Side-chain changes in an antibody Fv modelled against a winged helix-turn-helix protein

The target was a winged helix-turn-helix domain-containing protein from Bacteroidota.

Target sequence: MITEKLKNDVRTVLATLEEEGMMSVGELVYYTNLEEQDIMQVLAWLNEEKKVYLSSEKKRDCHVMLIY

Starting Fv, with its heavy chain (HC) and light chain (LC) each numbered sequentially: VH: QVQLVQSGGEVKKPGASVKVSCKASGYNVIFFGISWVRQAPGQGLEWMGWITFRNGNTNYEQKFQGRVTMTTDTSTGTAYMELRSLTSDDTAVYYCARTPAGLFSGYISGVMRVWGQGTTVTVSS VL: DIQLTQSPDSLAVSLGERATINCKSSQSLPPDILDIYYFAWYQQKPGQPPKLLIYWADSRASGVPDRFSGSGSGTDFTLTISSLQAEDVAVYYCQQSDDNIVTFGGGTKVDIK

Computed backbone of the complex, before any changes:
Amino acid sequence: MITEKLKNDVRTVLATLEEEGMMSVGELVYYTNLEEQDIMQVLAWLNEEKKVYLSSEKKRDCHVMLIY
Amino acid sequence: QVQLVQSGGEVKKPGASVKVSCKASGYNVIFFGISWVRQAPGQGLEWMGWITFRNGNTNYEQKFQGRVTMTTDTSTGTAYMELRSLTSDDTAVYYCARTPAGLFSGYISGVMRVWGQGTTVTVSS
Amino acid sequence: DIQLTQSPDSLAVSLGERATINCKSSQSLPPDILDIYYFAWYQQKPGQPPKLLIYWADSRASGVPDRFSGSGSGTDFTLTISSLQAEDVAVYYCQQSDDNIVTFGGGTKVDIK
Repeated sequence: MITEKLKNDVRTVLATLEEEGMMSVGELVYYTNLEEQDIMQVLAWLNEEKKVYLSSEKKRDCHVMLIY
Repeated sequence: QVQLVQSGGEVKKPGASVKVSCKASGYNVIFFGISWVRQAPGQGLEWMGWITFRNGNTNYEQKFQGRVTMTTDTSTGTAYMELRSLTSDDTAVYYCARTPAGLFSGYISGVMRVWGQGTTVTVSS
Repeated sequence: DIQLTQSPDSLAVSLGERATINCKSSQSLPPDILDIYYFAWYQQKPGQPPKLLIYWADSRASGVPDRFSGSGSGTDFTLTISSLQAEDVAVYYCQQSDDNIVTFGGGTKVDIK
């Protein structure tokens, strides 16, 4: 069961990725106005749910895209 | 800016084929798909199918299976829809629309955020 | 096959008043674990392509005025225009996407009374 905060953060990130396509973690922090640690928790959850691909770059240069 | 620009209108005879192009610009096409939607005069929207740029995977609405072929040219960012064996019932405006597409999947969420301007195809004897 | 039935087919509303459009799915549309319904609303004016208004049943697309709102679950979905403006005269379409198949409703024409 995910918390309401995590659920809302996930929805925010998903909406941004659906609109923009691929984004770096740095871009996600900027455009969503979420803290980097919140973004990283969202991406960990989405990755476990097999909803995203994460590139091999590190930290804010890591790129994120949806896999449906 | 994200944009889809379609080829110009066409007049066809019954039995012919039409191929409509949709040129994408302002974004990296490999992270998205294209849906094709048509609208007959005075009628509603009818989804025809979708295609992904990354791998060319398609999903056609059953009504069009066997008559439609969708293709892409990733080097030019262009998607194509060819409809064969035209009848007067195929007279419509044909739209392309950008949809999300996954890295390894043909799945498309169906949300159409960006639309082309439409291509009028008239089929008359 | 999922079918979407919009009601009413046409609607006349005075300027500044509320317009309500309903869309009923032939099958219940289950949400995902994030409570996302793959359901959208589009606006279309004559001679123009459709424009996305609402995605995920209740989320406004970028640049869409806050007088537009969506709601619903299961089989019943609603688009509301809280205070109709002259530029809102258009045909409105609901859309579902499930299992990679897209279905549109038949459309609702909204006019000023």

All structures and binding effects described here were predicted by computation, and none was measured.

The first round tested HC Phe32Arg, and the prediction suggested poorer binding than for the starting design. Phe32, in CDR-H1, had rested against target Glu20 and Gly21, whereas the arginine variant could not be placed on the target with confidence. A positive charge might seem suited to this acidic stretch, but a flat ring probably covered the exposed backbone around the glycine better. The starting design remained the incumbent, the design to which each new change was applied.

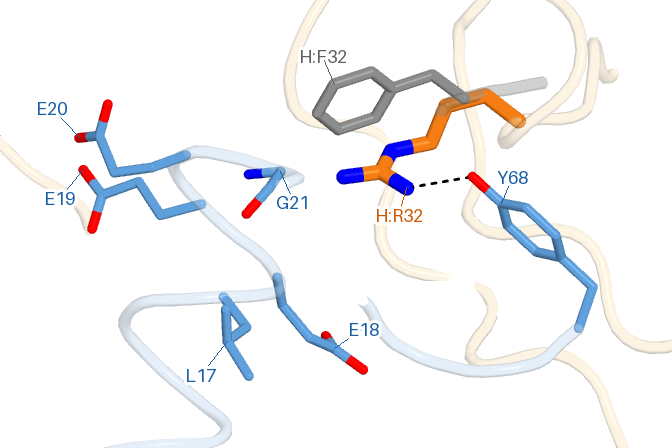
HC Phe32Arg beside target residues Leu17 to Gly21 and Tyr68, with the old side chain in gray, the new one in orange and the target's residues in blue. Each close-up shows one of several predicted models, with close polar atoms joined by dashes; some don't hold up in repeat predictions, and the text doesn't count them.

The next change examined, LC Ser59Asp, impaired predicted binding and was discarded. Ser59, in CDR-L2, had only grazed target Arg11, and the variant gave no reliable model of the complex. The neighbouring LC Asp58 already formed a salt bridge with that arginine, so another carboxylate may have added repulsion and a cost in desolvation without finding a partner of its own.

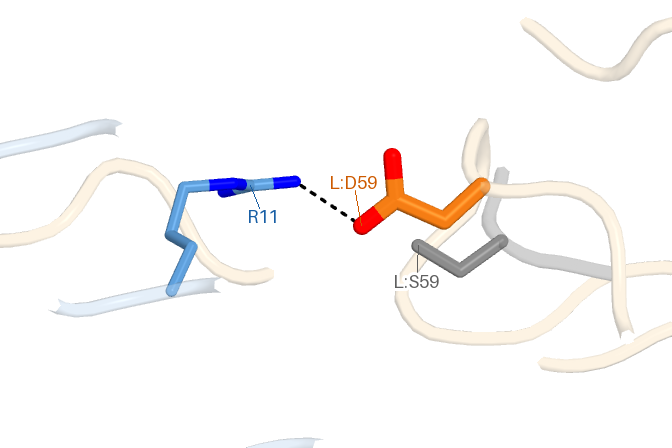
LC Ser59Asp near target Arg11.

With HC Phe31Val, Arg98Lys and Arg113His introduced together, modelled engagement of the target waned. Phe31 had packed against target Met22 and Met65. In CDR-H3, Arg98 had hydrogen-bonded to the backbone of target Glu19, while Arg113 lay against Glu19 and formed a salt bridge with Glu18. Valine offers less nonpolar surface, lysine lacks arginine's planar array of donors, and histidine is shorter and mostly neutral. With the variant's placement uncertain, any of these could have been responsible, and none was kept.

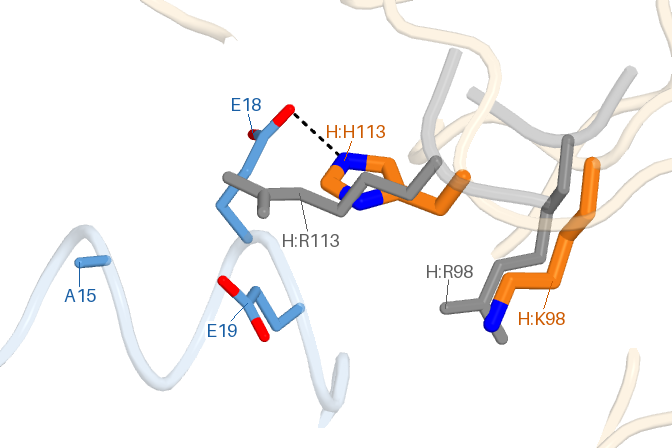
HC Arg113His and Arg98Lys with target Ala15, Glu18 and Glu19.

The variant carrying HC Arg98Gly and Tyr107Phe was predicted to underperform the incumbent, which therefore stood. Glycine removed the side chain that had reached the target Glu19 backbone, while phenylalanine retained the ring that had met target Tyr68. No dependable binding geometry emerged. Loss of the arginine was the more drastic chemical alteration, although the pairing left its share of the effect unresolved.

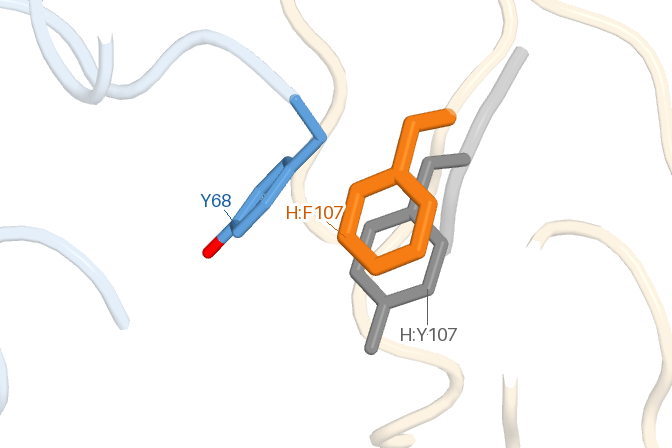
HC Tyr107Phe next to target Tyr68.

For HC Pro100Phe with LC Pro31Gly, the verdict was likely better binding. Pro100, in CDR-H3, had packed against target Glu18; phenylalanine kept that contact and extended to Leu66, plausibly covering a nonpolar patch beyond the reach of proline. LC position 31 made no stable contact with either residue in place, though glycine could have loosened CDR-L1. Elsewhere, HC Phe31 gained contact with target Gly21, and LC Ile33 with target Ile2. Both changes entered the new incumbent, their separate contributions unknown.

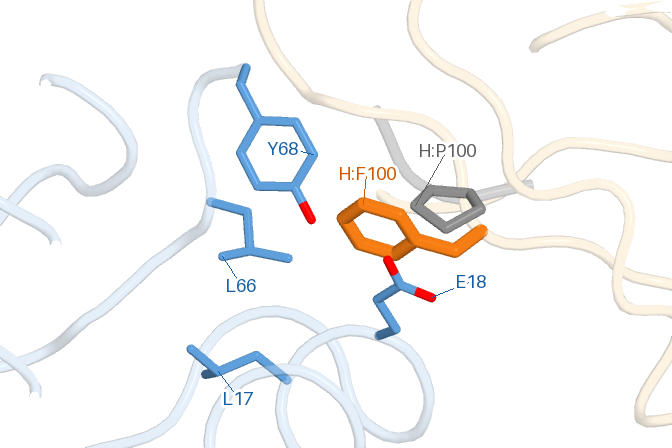
HC Pro100Phe among target Leu17, Glu18, Leu66 and Tyr68.

Evaluation of HC Phe104Tyr suggested essentially unchanged binding. Both rings lay against target Ile67, and the added hydroxyl found no partner on the target, which was consistent with a neutral substitution. The incumbent kept its phenylalanine.

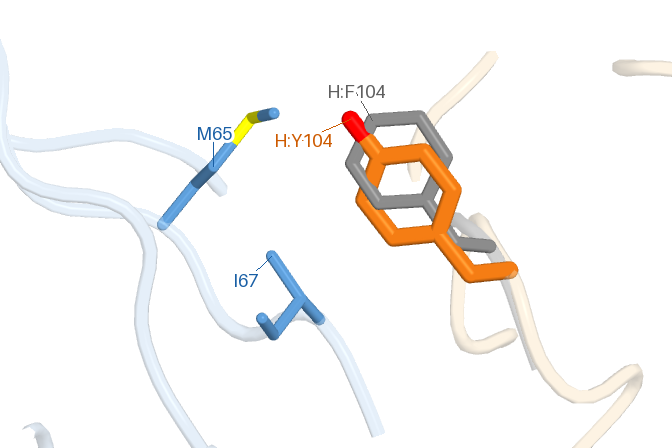
HC Phe104Tyr with target Met65 and Ile67.

The following round combined HC Phe32Asn, HC Tyr107Trp and LC Ile36Leu, which severely impaired predicted binding and were dropped. In the incumbent, Phe32 covered target Glu19, Glu20 and Gly21, Tyr107 met Tyr68, and Ile36 brushed Arg11 and Leu14. The variant had no trustworthy pose. A small polar residue at 32 again removed the ring from the target loop, but the bulkier tryptophan or the differently branched leucine could also have contributed.

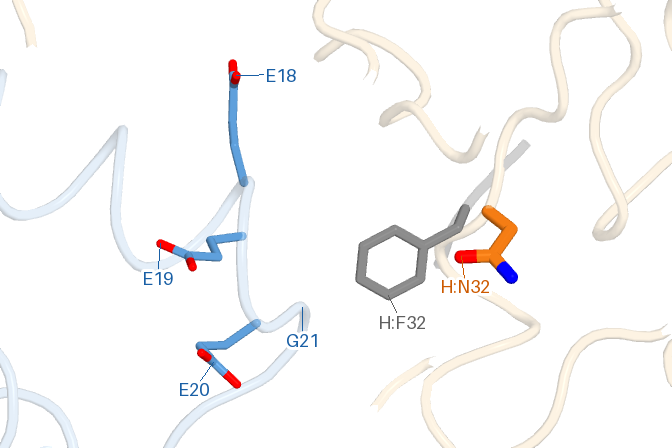
HC Phe32Asn near target Glu18 to Gly21, with the variant superimposed on the earlier design's pose.

Computed engagement by the HC Phe100Leu variant weakened. Leucine still packed against target Glu18 and Leu66 and added Tyr68. Around it, HC Leu103 gained contact with target Ile67, HC Ser109 hydrogen-bonded to Glu18 and HC Arg113 formed a salt bridge with Glu19, while HC Phe32 lost Glu19 and HC Ser105 lost Tyr68. These shifts did not readily explain the decline. As a single change, however, it showed that the predictions preferred phenylalanine, possibly for its broad, rigid face, and that residue was retained.

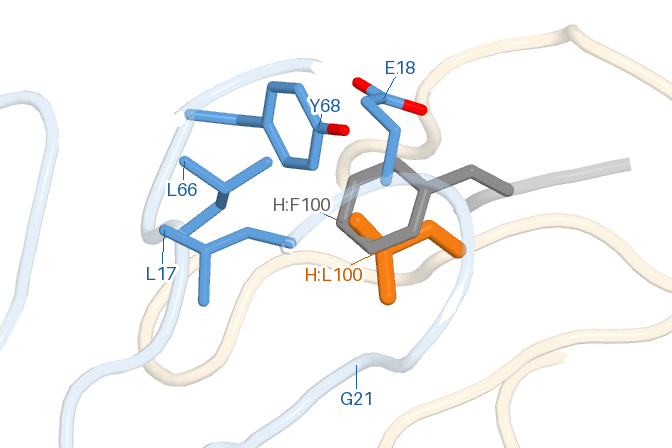
HC Phe100Leu surrounded by target Leu17, Glu18, Gly21, Leu66 and Tyr68.

A variant with HC Tyr107Ala, LC Ile33Thr and LC Asp35Ala fell short of the incumbent in predicted binding and was set aside. Tyr107 had contacted target Tyr68, Ile33 had packed against Ile2, and Asp35 had formed a salt bridge with Lys7 as well as a hydrogen bond from its backbone to Arg11. The orientation of the variant on the target was uncertain. Trimming side chains in both CDR-H3 and CDR-L1 may have removed too much contact surface at once.

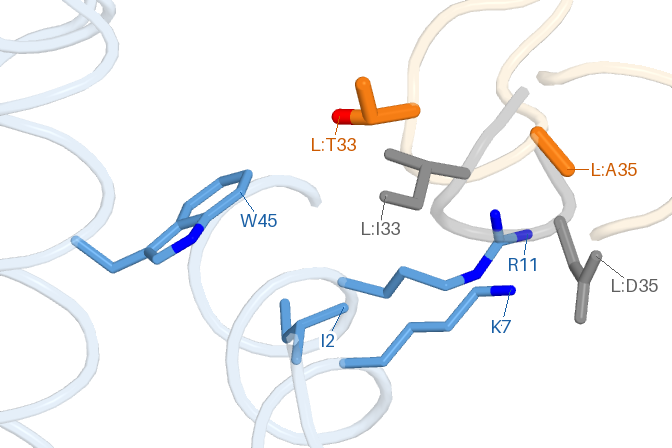
LC Asp35Ala and Ile33Thr with target Ile2, Lys7, Arg11 and Trp45.

For HC Phe32Leu, HC Phe100Val and LC Ile33Thr together, the verdict was likely worse binding. Leu32 made no lasting contact with the target Glu19 to Gly21 stretch, Val100 kept Glu18 but lost Leu66, and Thr33 gave up Ile2 and only skimmed Lys7 and Trp45. HC Phe31, Phe104 and Ser105 also lost contacts. New ones, from HC Leu103 to target Tyr53 and from HC Ser109 and Arg113 to Glu18, apparently did not compensate. Each smaller side chain had thinned the local packing, and the incumbent stood.

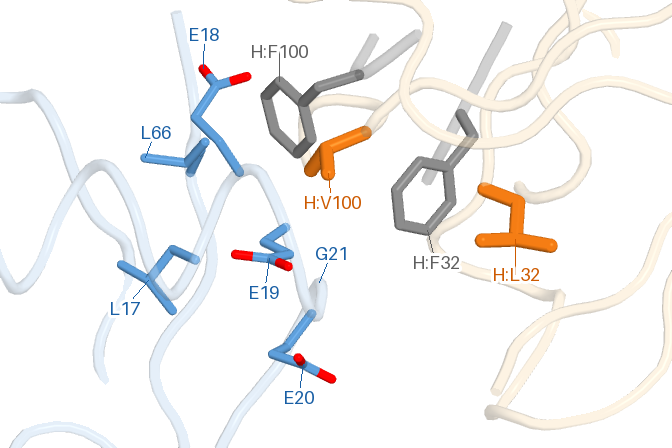
HC Phe100Val and Phe32Leu with target Leu17 to Gly21 and Leu66.

Evaluation of LC Tyr38Arg suggested better binding. Neither residue held a steady contact with the target from this CDR-L1 position. Elsewhere, HC Arg113 gained a salt bridge with target Glu19, and HC Ser105 lost contact with Tyr68. Direct contacts therefore did not account for the gain, although a positive charge near target Glu18 may have complemented that acidic surface. Arg38 was carried into the new incumbent.

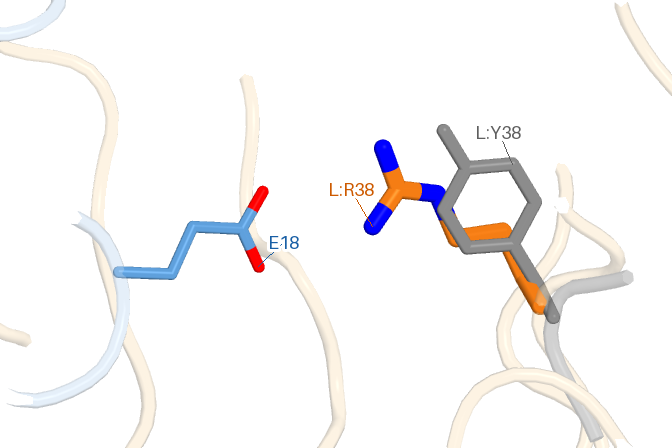
LC Tyr38Arg near target Glu18.

The next change examined, HC Ile108Val, left predicted binding about where it was. Neither side chain had a persistent contact with the target, so removing a methyl group from this part of CDR-H3 presumably mattered little. Isoleucine stayed.

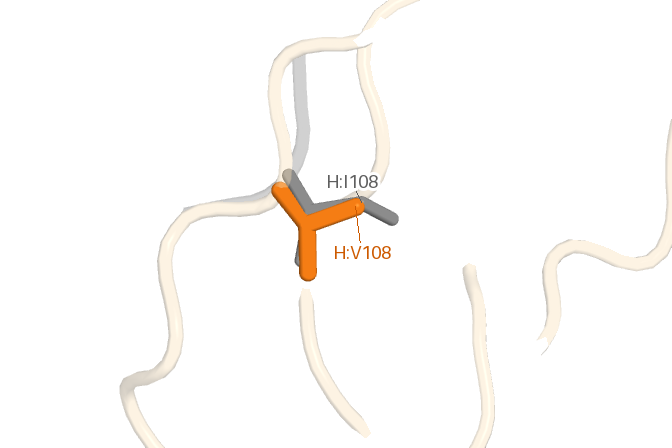
HC Ile108Val, with no target residue close enough to be drawn.

With HC Phe104Pro, HC Tyr107Lys and LC Asp35Asn, modelled engagement intensified, and this variant became the incumbent. Pro104 only brushed target Ile67 and Tyr68, where phenylalanine had packed against Ile67. Lys107 preserved the contact with Tyr68, as a lysine's methylene chain can against a ring. Asn35 exchanged the salt bridge with target Lys7 for packing and kept its backbone hydrogen bond to Arg11.

Meanwhile, HC Phe100 reached target Tyr68, and HC Leu103 gained backbone-to-backbone hydrogen bonds with Leu66 and Tyr68, the former having also been present in the starting design. Proline may have held CDR-H3 in a shape suited to pairing with the end of the target chain, but no change was tested alone.

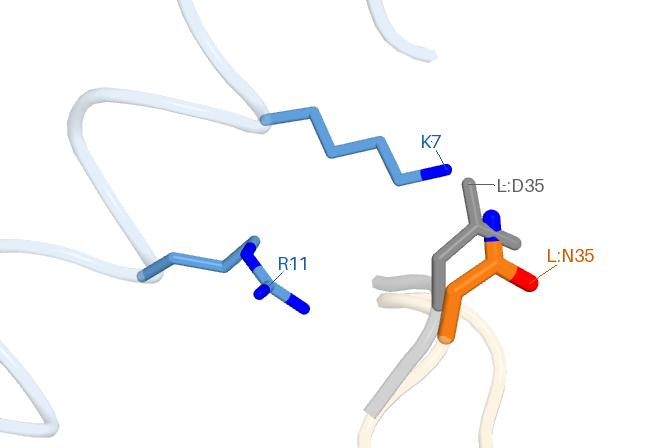
LC Asp35Asn with target Lys7 and Arg11.

The variant bearing HC Phe31Asn, LC Leu34Tyr and LC Asn35Arg was predicted to underperform the incumbent and was not retained. Asn31 scarcely reached target Gly21 and Met22 and lost Met65, all of which phenylalanine had covered. Tyr34 kept Val10 but traded leucine's packing against Lys7 and Trp45 for hydrogen bonds to Trp45 and Glu49. Arg35 lost contact with Lys7, and LC Ile33 with Trp45, although the backbone bonds to Arg11 survived. New polar contacts seemingly failed to repay the lost packing, and Arg35 may also have been repelled by target Lys7 and Arg11.

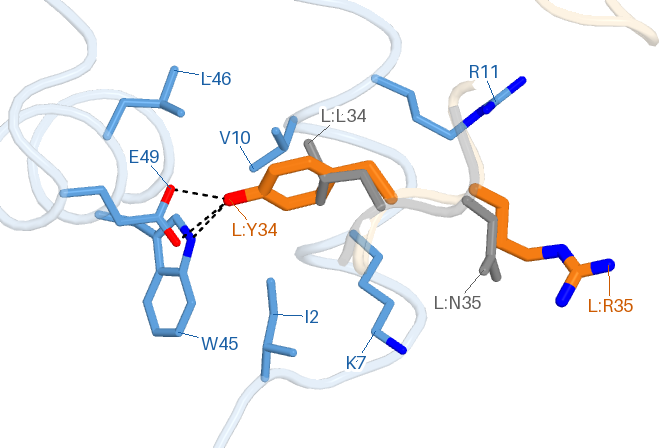
LC Leu34Tyr and Asn35Arg with target Lys7, Val10, Arg11, Trp45, Glu49 and their neighbours.

For LC Ile33Trp with LC Tyr55Ile, the verdict was likely much worse binding. Ile33 had by now settled against target Trp45, and tryptophan extended that contact to Leu14, Leu46 and Lys51. At framework position 55, isoleucine hardly reached target Ala15, on which tyrosine had rested. HC Phe100 gained target Gly21, but HC Phe32 lost Glu19 and LC Asn35 lost Lys7. The contacts alone did not explain so large a decline; the indole may have displaced the loop, or the tyrosine may have been an important support. Both changes were rejected.

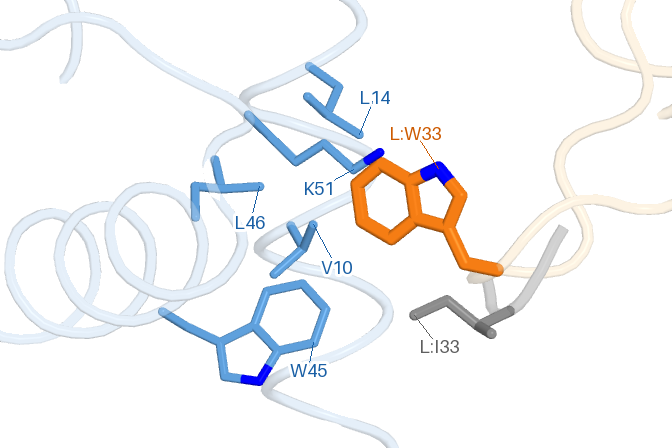
LC Ile33Trp among target Val10, Leu14, Trp45, Leu46 and Lys51.

Evaluation of HC Lys107Trp, HC Arg113Lys and LC Ile36Gln suggested far poorer binding, leaving the incumbent in place. Lys107 had packed against target Tyr68, Arg113 against Glu19, and Ile36 lightly against Arg11 and Leu14. No convincing complex was obtained for the variant. Tryptophan at 107 had also featured in an earlier large decline, hinting at limited room, but LC Ile36 was replaced on both occasions, and the loss of Arg113 offered a further explanation.

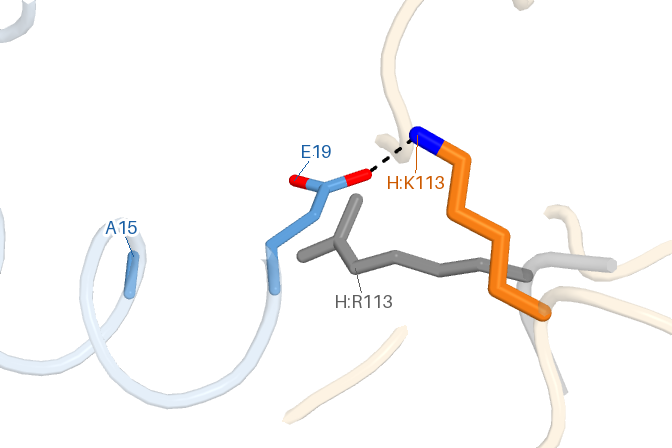
HC Arg113Lys with target Ala15 and Glu19.

Another round combined HC Leu103Ile, HC Ser105Ile and LC Arg38Trp, which sharply impaired predicted binding and were not kept. Ile103 preserved the backbone bonds to target Leu66 and Tyr68 and added packing against Met65 and Ile67. Ile105 also met Ile67, whereas serine had only grazed Tyr68. In the incumbent, however, Arg38 had come to form a salt bridge with target Glu18 and to both hydrogen-bond and pack with Tyr68; tryptophan retained only a glancing contact with Glu18. HC Lys107 lost Tyr68 too, while HC Arg113 gained a salt bridge with Glu18. Loss of the Arg38 network was a plausible cause, though the two β-branched residues could also have strained CDR-H3.

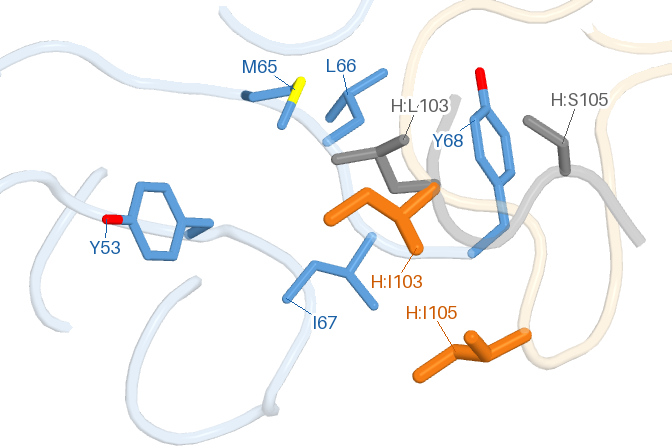
HC Leu103Ile and Ser105Ile along target Tyr53 and Met65 to Tyr68.

The best design overall thus carried HC Pro100Phe, Phe104Pro and Tyr107Lys, together with LC Pro31Gly, Asp35Asn and Tyr38Arg. It was predicted to bind far better than the starting Fv, with moderate confidence in the modelled interface.

Final sequence: VH: QVQLVQSGGEVKKPGASVKVSCKASGYNVIFFGISWVRQAPGQGLEWMGWITFRNGNTNYEQKFQGRVTMTTDTSTGTAYMELRSLTSDDTAVYYCARTFAGLPSGKISGVMRVWGQGTTVTVSS VL: DIQLTQSPDSLAVSLGERATINCKSSQSLPGDILNIYRFAWYQQKPGQPPKLLIYWADSRASGVPDRFSGSGSGTDFTLTISSLQAEDVAVYYCQQSDDNIVTFGGGTKVDIK

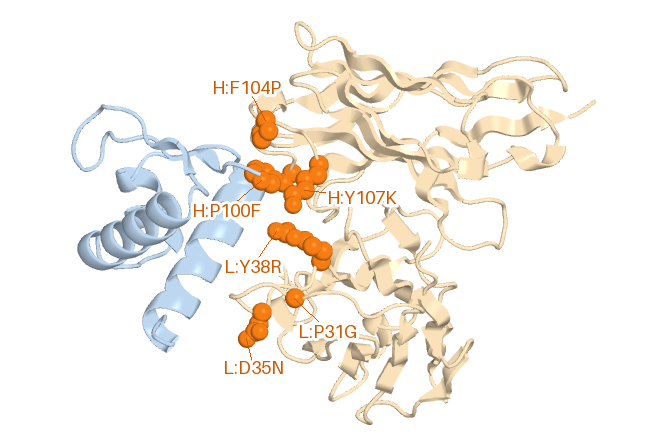
The whole final complex, with the target in pale blue, the binder in pale orange and the side chains that differ from the start as orange spheres.

Around target Glu18 to Met22 and the terminal Met65 to Tyr68 segment, the predictions favored aromatic cover from HC Phe31, Phe32 and Phe100, with single changes supporting the last two. They also favored arginines near the acidic residues, with HC Arg98 and Arg113 at Glu19 and LC Arg38 linking Glu18 to Tyr68. The best CDR-H3 paired its Leu103 backbone with target Leu66 and Tyr68, and needed no aromatic ring at 104 or 107.

On the helical face of the target, the favored design placed aliphatic LC Ile33 and Leu34 against Trp45, with Leu34 also on Val10, and aromatic LC Tyr55 and Trp56 over Ala15, with Trp56 also on Leu14. Target Arg11 was held by LC Asp58, Ser59 and the CDR-L1 backbone, while neutral LC Asn35 sufficed beside Lys7. The predictions argued against replacing the contacting phenylalanines with smaller or polar residues and against an added acid at LC 59. Less directly, since these changes came in groups, they argued against replacing the interface arginines or putting tryptophan at LC 33 or HC 107, and additional contacts alone were no assurance of better predicted binding.